Biochemist: A phenylalanine stands out from a helix of our target, a DUF3303 domain-containing protein from Mycobacteriaceae, and a 66-residue minibinder is modelled against it.

The target reads: MKYLVQWTLEPEGTRAAAKRFLQTGGKPPDGVTQLGRWFGLNGSGCSVVEAADPKGVFSLVSEWQEFMQISATPVLEDDEAGEILAKLYG

The starting binder reads: STLTIEATISETEDYLGSDTMVVDGITYTIMQLDMYYKDGEWRVAVHLEDKDGNKLTVVLIKHPDN

Structure prediction before any mutation:
């Protein structure tokens, strides 16, 4: 399953988060593949990750929770979304 | 509506080991997770939707395992 992960840095956590990113490269935990990551210029950002289930996403976000608010939403690619939309509206 | 549950880290991992959760005999799809720290405690808001479009939010508040 793919997930859209979005975050907003807390002002108090910005320096510590930057230091951890520079030290670790933002490497995801085992079982989580990061497909892309984009840093917003306003202290927000997003990533698309792949994991077997929401537990992998929970592991990922738990590494960063002390610095930021994080949400994660399951997402579909075009063919998967198209199948669902055709059943609903087709 | 919103349901608040006290959960350990291990219990939270178990709840999140599937794309669905069963609450009161109803199967819901996990639509979104919001993770945040509030009042000295970790929280996970799990936004759920059943097959009929009925929505439920379950807030998991971290508890120590002992």
């Amino acid at each position: 399953m793919k997930y859209l992960v979005q975050w907003t840095l807390e002002p108090e956590g910005t320096r510590a988060a930057a230091k951890r990113f520079l030290q670790t490269g933002g490497k995801p935990p085992d079982g989580v593949t990061q497909l892309g990551r984009w840093f917003g210029l306003n202290g927000s950002g997003c990533s698309v990750v792949e994991a077997a289930d929401p537990k992998g996403v929970f592991s990922l976000v738990s590494e960063w929770q002390e610095f930021m608010q994080i949400s994660a939403t399951p997402v579909l690619e075009d063919d998967e979304a198209g199948e669902i939309l055709a059943k609903l509206y087709g | 509506s919103t349901l608040t549950i006290e959960a350990t880290i291990s219990e939270t991992e178990d709840y999140l080991g599937s794309d669905t959760m069963v609450v009161d005999g109803i199967t819901y799809t996990i639509m979104q997770l919001d993770m945040y720290y509030k009042d000295g405690e970790w929280r996970v808001a799990v936004h759920l939707e059943d097959k009929d479009g009925n929505k439920l939010t379950v807030v998991l508040i971290k508890h120590p395992d002992n």

How do they meet?

Structural biologist: That phenylalanine is Phe58. The binder's first helix lies against it and the target's Pro54 and Lys55, while the binder's third strand makes backbone hydrogen bonds with the target's Ile70 and Ala72. All structures and binding effects here come from computation, with nothing measured. Each step makes substitutions in the parent, the best binder so far.

Biochemist: Start with M35F. On the third strand, Met35 rests against the target's Phe58 and Val61 and pairs with Ile70 through its backbone. How does the variant stack up against the parent?

Structural biologist: Ahead in predicted binding, so it becomes the parent. Phe35 keeps those contacts and adds packing against the target's Val57 and Ile70, although the binder's Leu16 and Val44 lose some packing. The ring probably fills this hydrophobic patch more fully.

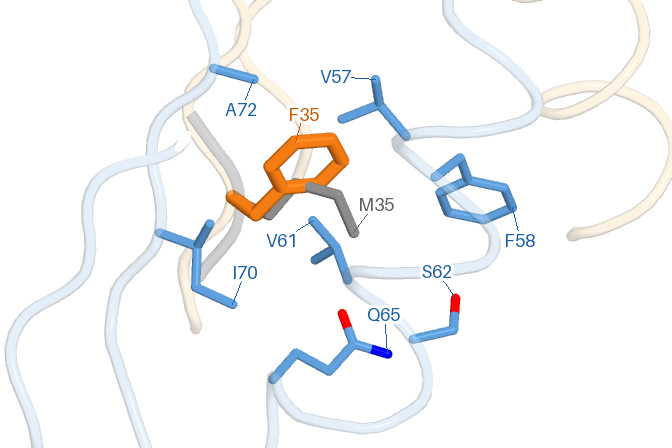
M35F near the target's Val57, Phe58, Val61 and Ile70, with the old side chain gray, the new one orange and target residues blue. These views use one predicted model apiece and draw its polar contacts as dashes; a bond that most other predictions lack is treated as absent in the text.

Biochemist: Asp19, in a binder loop, hydrogen-bonds to the target's Tyr3. Would you keep D19V or drop it?

Structural biologist: Drop it; predicted binding suffers badly, and no reliable complex emerges. Valine's side chain cannot hydrogen-bond, and its branching may also distort the loop.

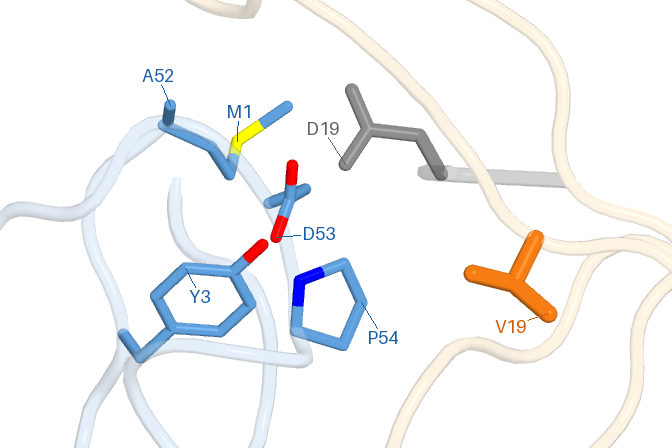
D19V overlaid on the parent's pose, near the target's Met1, Tyr3 and Pro54.

Biochemist: The binder's Lys62, on the fifth strand, lies against the target's Phe58 and hydrogen-bonds to Gln65. Tell me plainly whether K62V helps or harms.

Structural biologist: It helps in the prediction and is carried forward. Val62 only grazes Phe58, but the binder's Trp42 now meets the target's Phe58 and Ser62 while leaving Glu66, and the binder's Tyr37 reaches Gln65. A shorter side chain may let these aromatics settle closer.

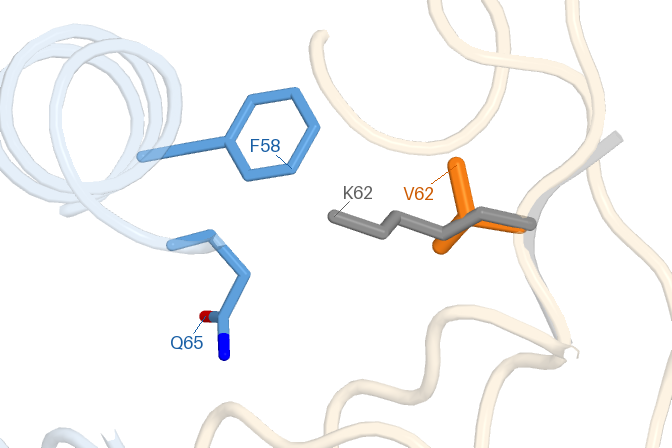
K62V beside the target's Phe58 and Gln65.

Biochemist: Next come T12V and W42N together. Thr12, in the binder's helix, touches the target's Phe58. So does Trp42, on the fourth strand, which also covers Ser62 and hydrogen-bonds to Gln65. How does the pair compare with the parent?

Structural biologist: Roughly level as modelled, so the parent stays. Val12 still touches Phe58, while Asn42 keeps only packing against Gln65. New backbone hydrogen bonds from the binder's Tyr36 and Arg43 to that glutamine may offset the missing ring.

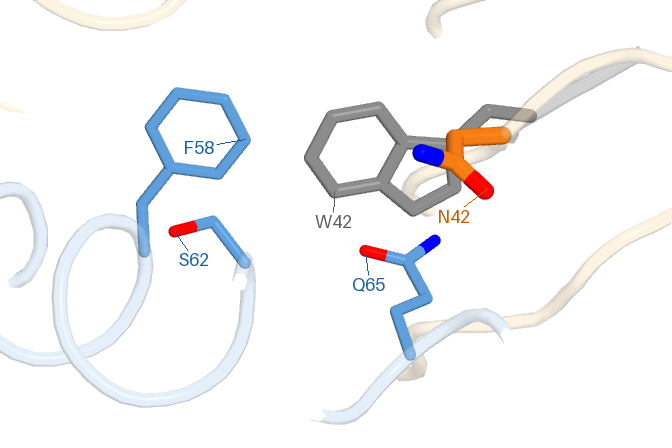
W42N facing the target's Phe58, Ser62 and Gln65.

Biochemist: The binder's helical Leu16 sits against the target's Pro54 and Phe58 and bonds to the backbone of Lys55. Gly17, in the following loop, skims the target's Asp53 and Lys55. Keep or drop L16E with G17S?

Structural biologist: Drop it; computed binding falls sharply, with no dependable pose. A charge on that nonpolar surface could be costly, though this step cannot separate the two substitutions.

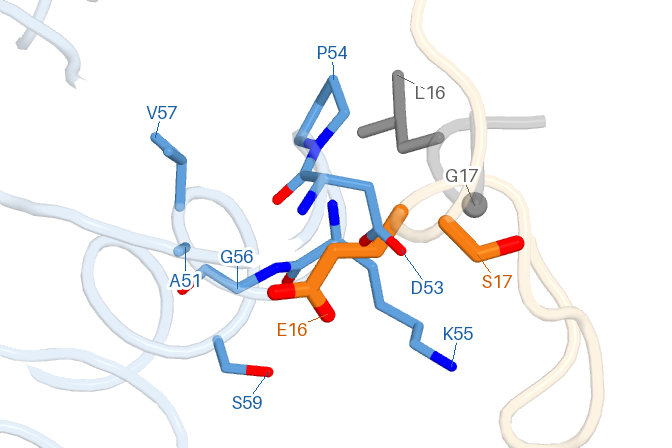
L16E and G17S overlaid on the parent's pose, by the target's Asp53, Pro54 and Lys55.

Biochemist: Glu13 in the binder's helix leans on the target's Lys55 and Phe58, and Tyr37 on its third strand leans on Gln65. Does E13P with Y37R help or harm?

Structural biologist: Neither, really, by prediction, and the parent stands. Pro13 keeps both contacts, Arg37 finds no steady partner, and Trp42 loses its hydrogen bond to Gln65. Proline's nonpolar ring may replace the packing that glutamate's carbons supply.

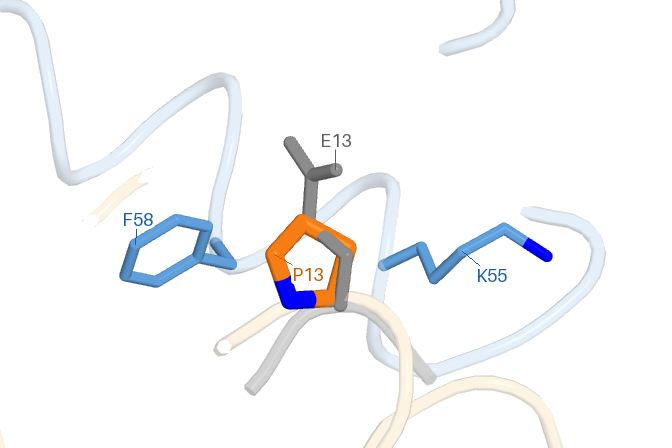
E13P against the target's Lys55 and Phe58.

Biochemist: Now T12S with D19E. Thr12 contacts the target's Phe58, and in this parent Asp19 only brushes the target's Met1 and Pro54. Where does the variant stand?

Structural biologist: Far behind in predicted binding, with no trustworthy placement. Serine removes a methyl group beside Phe58, and glutamate keeps the loop's charge but moves it outward. Either could be responsible.

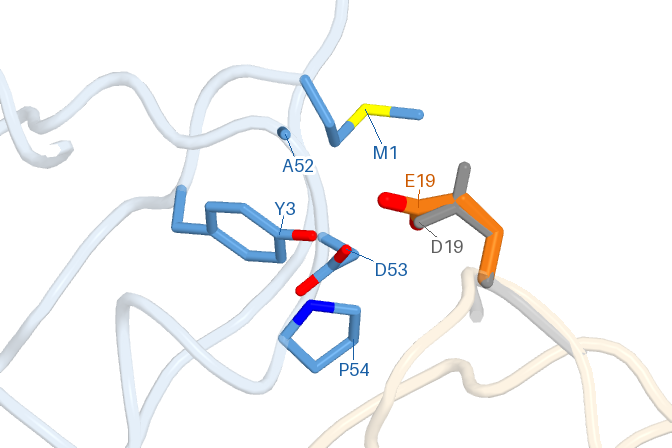
D19E overlaid on the parent's pose, near the target's Met1, Tyr3 and Pro54.

Biochemist: The binder's loop residue Ser18 lightly touches the target's Asp53 and Pro54, while Phe35 covers the hydrophobic patch. Would you keep S18K with F35V?

Structural biologist: No; binding is expected to suffer greatly, and the pose is unresolved. Valine is probably too short to span the patch, but the lysine may contribute too.

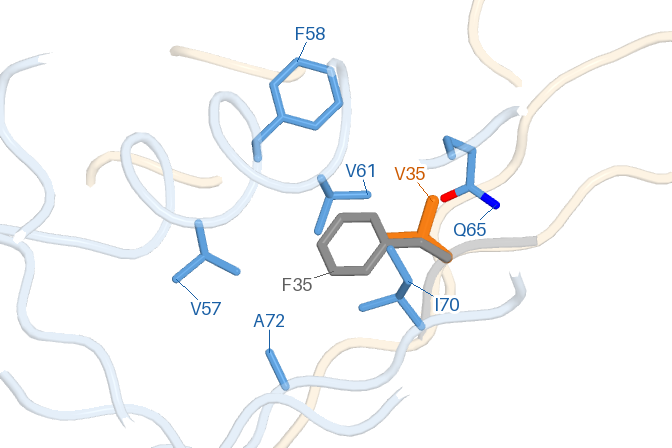
F35V overlaid on the parent's pose, among the target's Val57, Phe58, Val61 and Ile70.

Biochemist: E13D shortens the side chain lying along the target's Lys55 and Phe58. Plainly, does it help or harm?

Structural biologist: It harms predicted binding severely. Asp13 gains a salt bridge to Lys55 but gives up packing on both residues. Among other shifts, the binder's Ile9 leaves Phe58 and Tyr37 leaves Gln65. Since proline is tolerated in its pair, nonpolar contact seems to matter more here than charge.

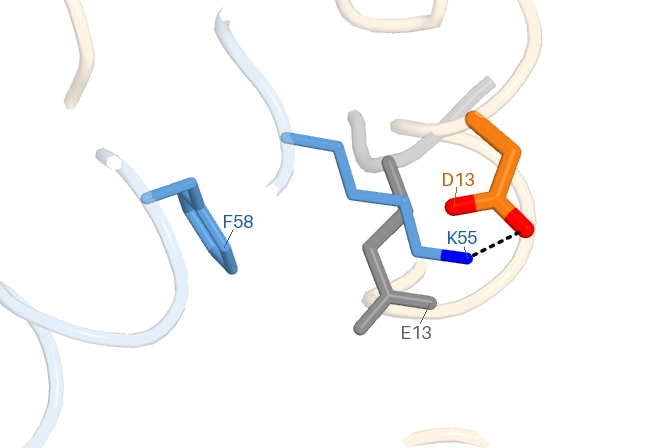
E13D beside the target's Lys55 and Phe58.

Biochemist: Leu33, on the binder's third strand, makes a backbone hydrogen bond with the target's Ala72. How does L33T stack up?

Structural biologist: Far behind, the prediction says, with no convincing complex. Threonine could make the same backbone bond, so that contact doesn't explain it. Leucine's bulk may support the binder's fold.

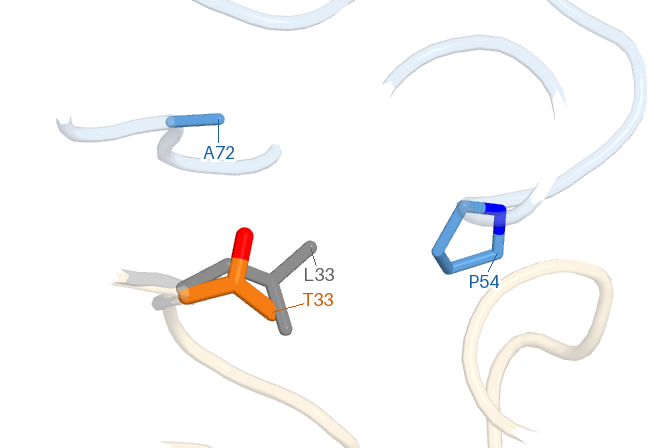
L33T overlaid on the parent's pose, by the target's Pro54 and Ala72.

Biochemist: I9M changes a helix residue touching the target's Phe58, and F35L changes the ring on the hydrophobic patch. Keep the pair or drop it?

Structural biologist: Drop it; modelled binding is much poorer, and no pose is credible. Both replacements are hydrophobic, so shape probably matters, though I can't say at which position.

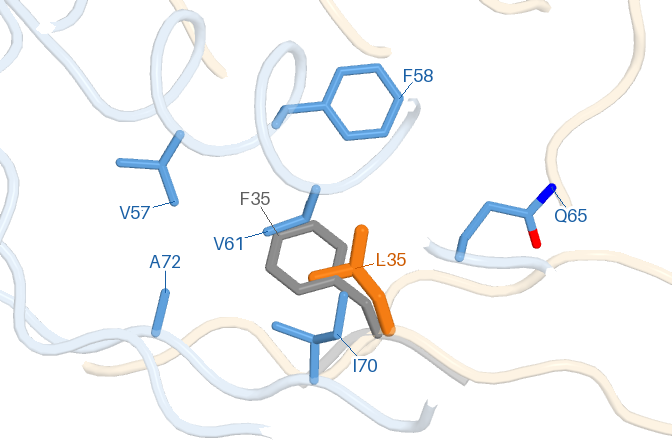
F35L with the target's Val57, Phe58, Val61 and Ile70.

Biochemist: F35Y adds a hydroxyl to that ring, which contacts the target's Val57, Phe58, Val61 and Ile70. Help or harm?

Structural biologist: Harm, as computed. Tyr35 keeps that packing and the strand pairing, while the binder's Leu33 gains contact with Pro54 and Trp42 loses its hydrogen bond to Gln65. Burying a hydroxyl among nonpolar groups may be the cost.

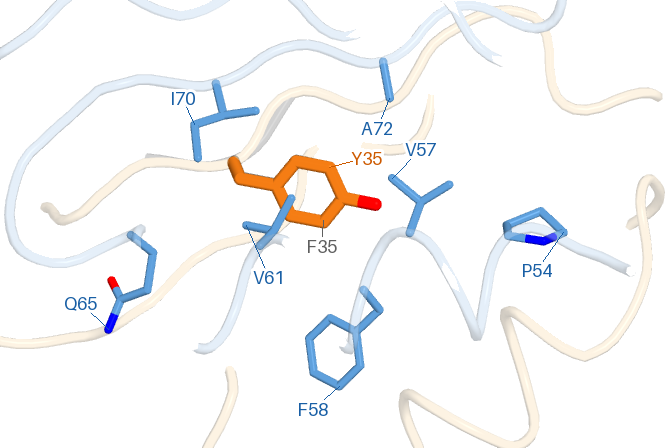
F35Y among the target's Val57, Phe58, Val61 and Ile70.

Biochemist: D19M replaces the loop aspartate at the fringe of the target's Met1 and Pro54. Is it ahead of the parent or behind?

Structural biologist: Far behind in predicted binding, without a reliable pose. Every variant lacking Asp19 fares badly, which such faint contacts don't explain. Perhaps its short carboxylate holds the loop in shape.

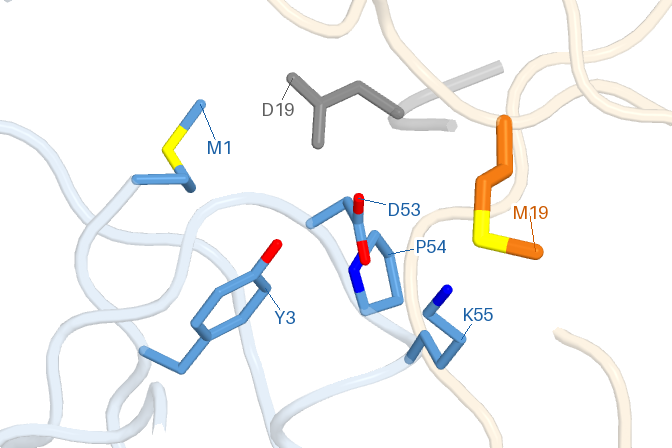
D19M overlaid on the parent's pose, near the target's Met1, Tyr3 and Pro54.

Biochemist: Gly17 skims the target's Asp53 and Lys55, and Met31, on the binder's third strand, skims Thr73 and Pro74. Would you keep G17S with M31Q?

Structural biologist: Either way; predicted binding hardly shifts, so the parent stays. Both contacts remain glancing, which probably explains the tolerance. It also points to L16E as the likelier culprit in the earlier pair.

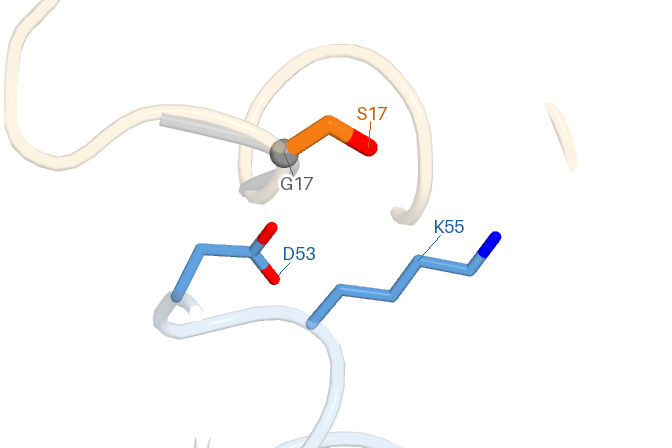
G17S beside the target's Asp53 and Lys55.

Biochemist: On that same binder strand, Ile30 scarcely reaches the target's Pro54 and Pro74, and Tyr37 rests on Gln65. Tell me whether I30Y with Y37R helps or harms.

Structural biologist: It helps predicted binding, and both are carried forward. Tyr30 and Leu33 now press against the target's Pro54, and Arg37 hydrogen-bonds to Gln65 as Trp42 loses its own bond there. Better coverage of the proline is a plausible reason, but neither substitution is tested alone.

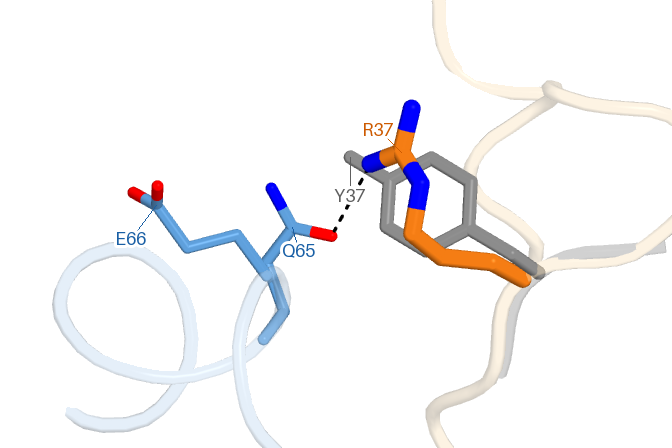
Y37R by the target's Gln65 and Glu66.

Biochemist: Also on that strand, Met31 grazes the target's Thr73 and Pro74, and Asp34 grazes its Ile70 and Ser71. How does M31L with D34Y compare with the new parent?

Structural biologist: Far behind as modelled, with no clear docking. Those slight contacts offer no explanation, though either change might disturb the pairing strand.

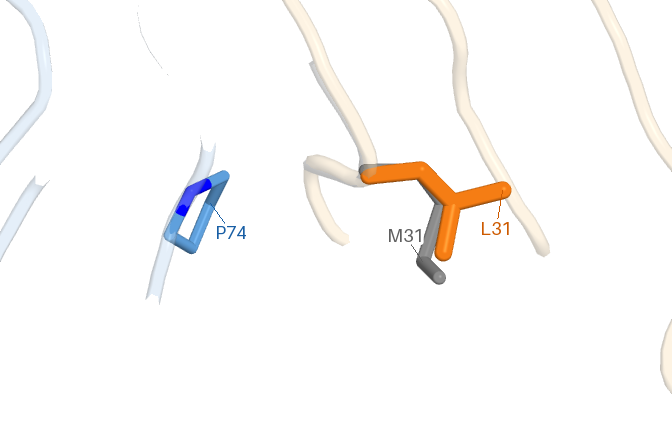
M31L overlaid on the parent's pose, near the target's Pro74.

Biochemist: Which design comes out best overall?

Structural biologist: The one carrying I30Y, M35F, Y37R and K62V. Its predicted binding is far better than the start's, and its interface is modelled with confidence.

It reads: STLTIEATISETEDYLGSDTMVVDGITYTYMQLDFYRKDGEWRVAVHLEDKDGNKLTVVLIVHPDN

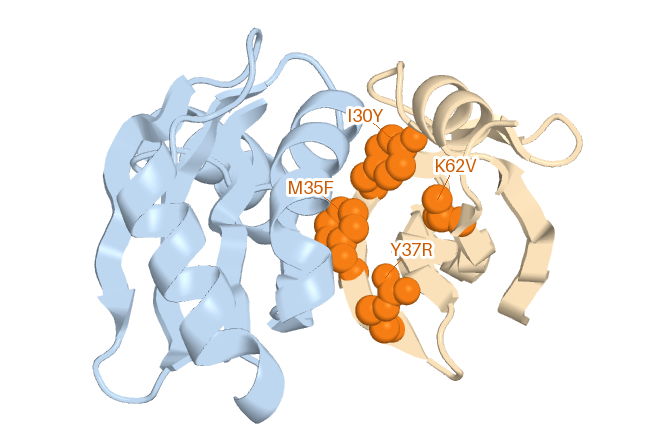
The final complex, with the target pale blue, the binder pale orange and side chains that differ from the start as orange spheres.

Biochemist: So what does this target want from a binder?

Structural biologist: The predictions favor nonpolar cover for the target's Phe58, supplied by the binder's Ile9, Thr12, Glu13, Leu16, Phe35, Trp42 and Val44, alongside backbone hydrogen bonds to the target's Lys55, Ile70 and Ala72. On the binder, they favor phenylalanine at 35, valine over lysine at 62, and a side chain at 13 that can pack. Tyr30 and Arg37 are favored as a pair, meeting the target's Pro54 and Gln65.

They argue for retaining the binder's Asp19 and Leu33, and against aspartate at 13 or tyrosine at 35. A charge at 16 and smaller side chains at 35 also look unfavorable, though that rests on paired substitutions.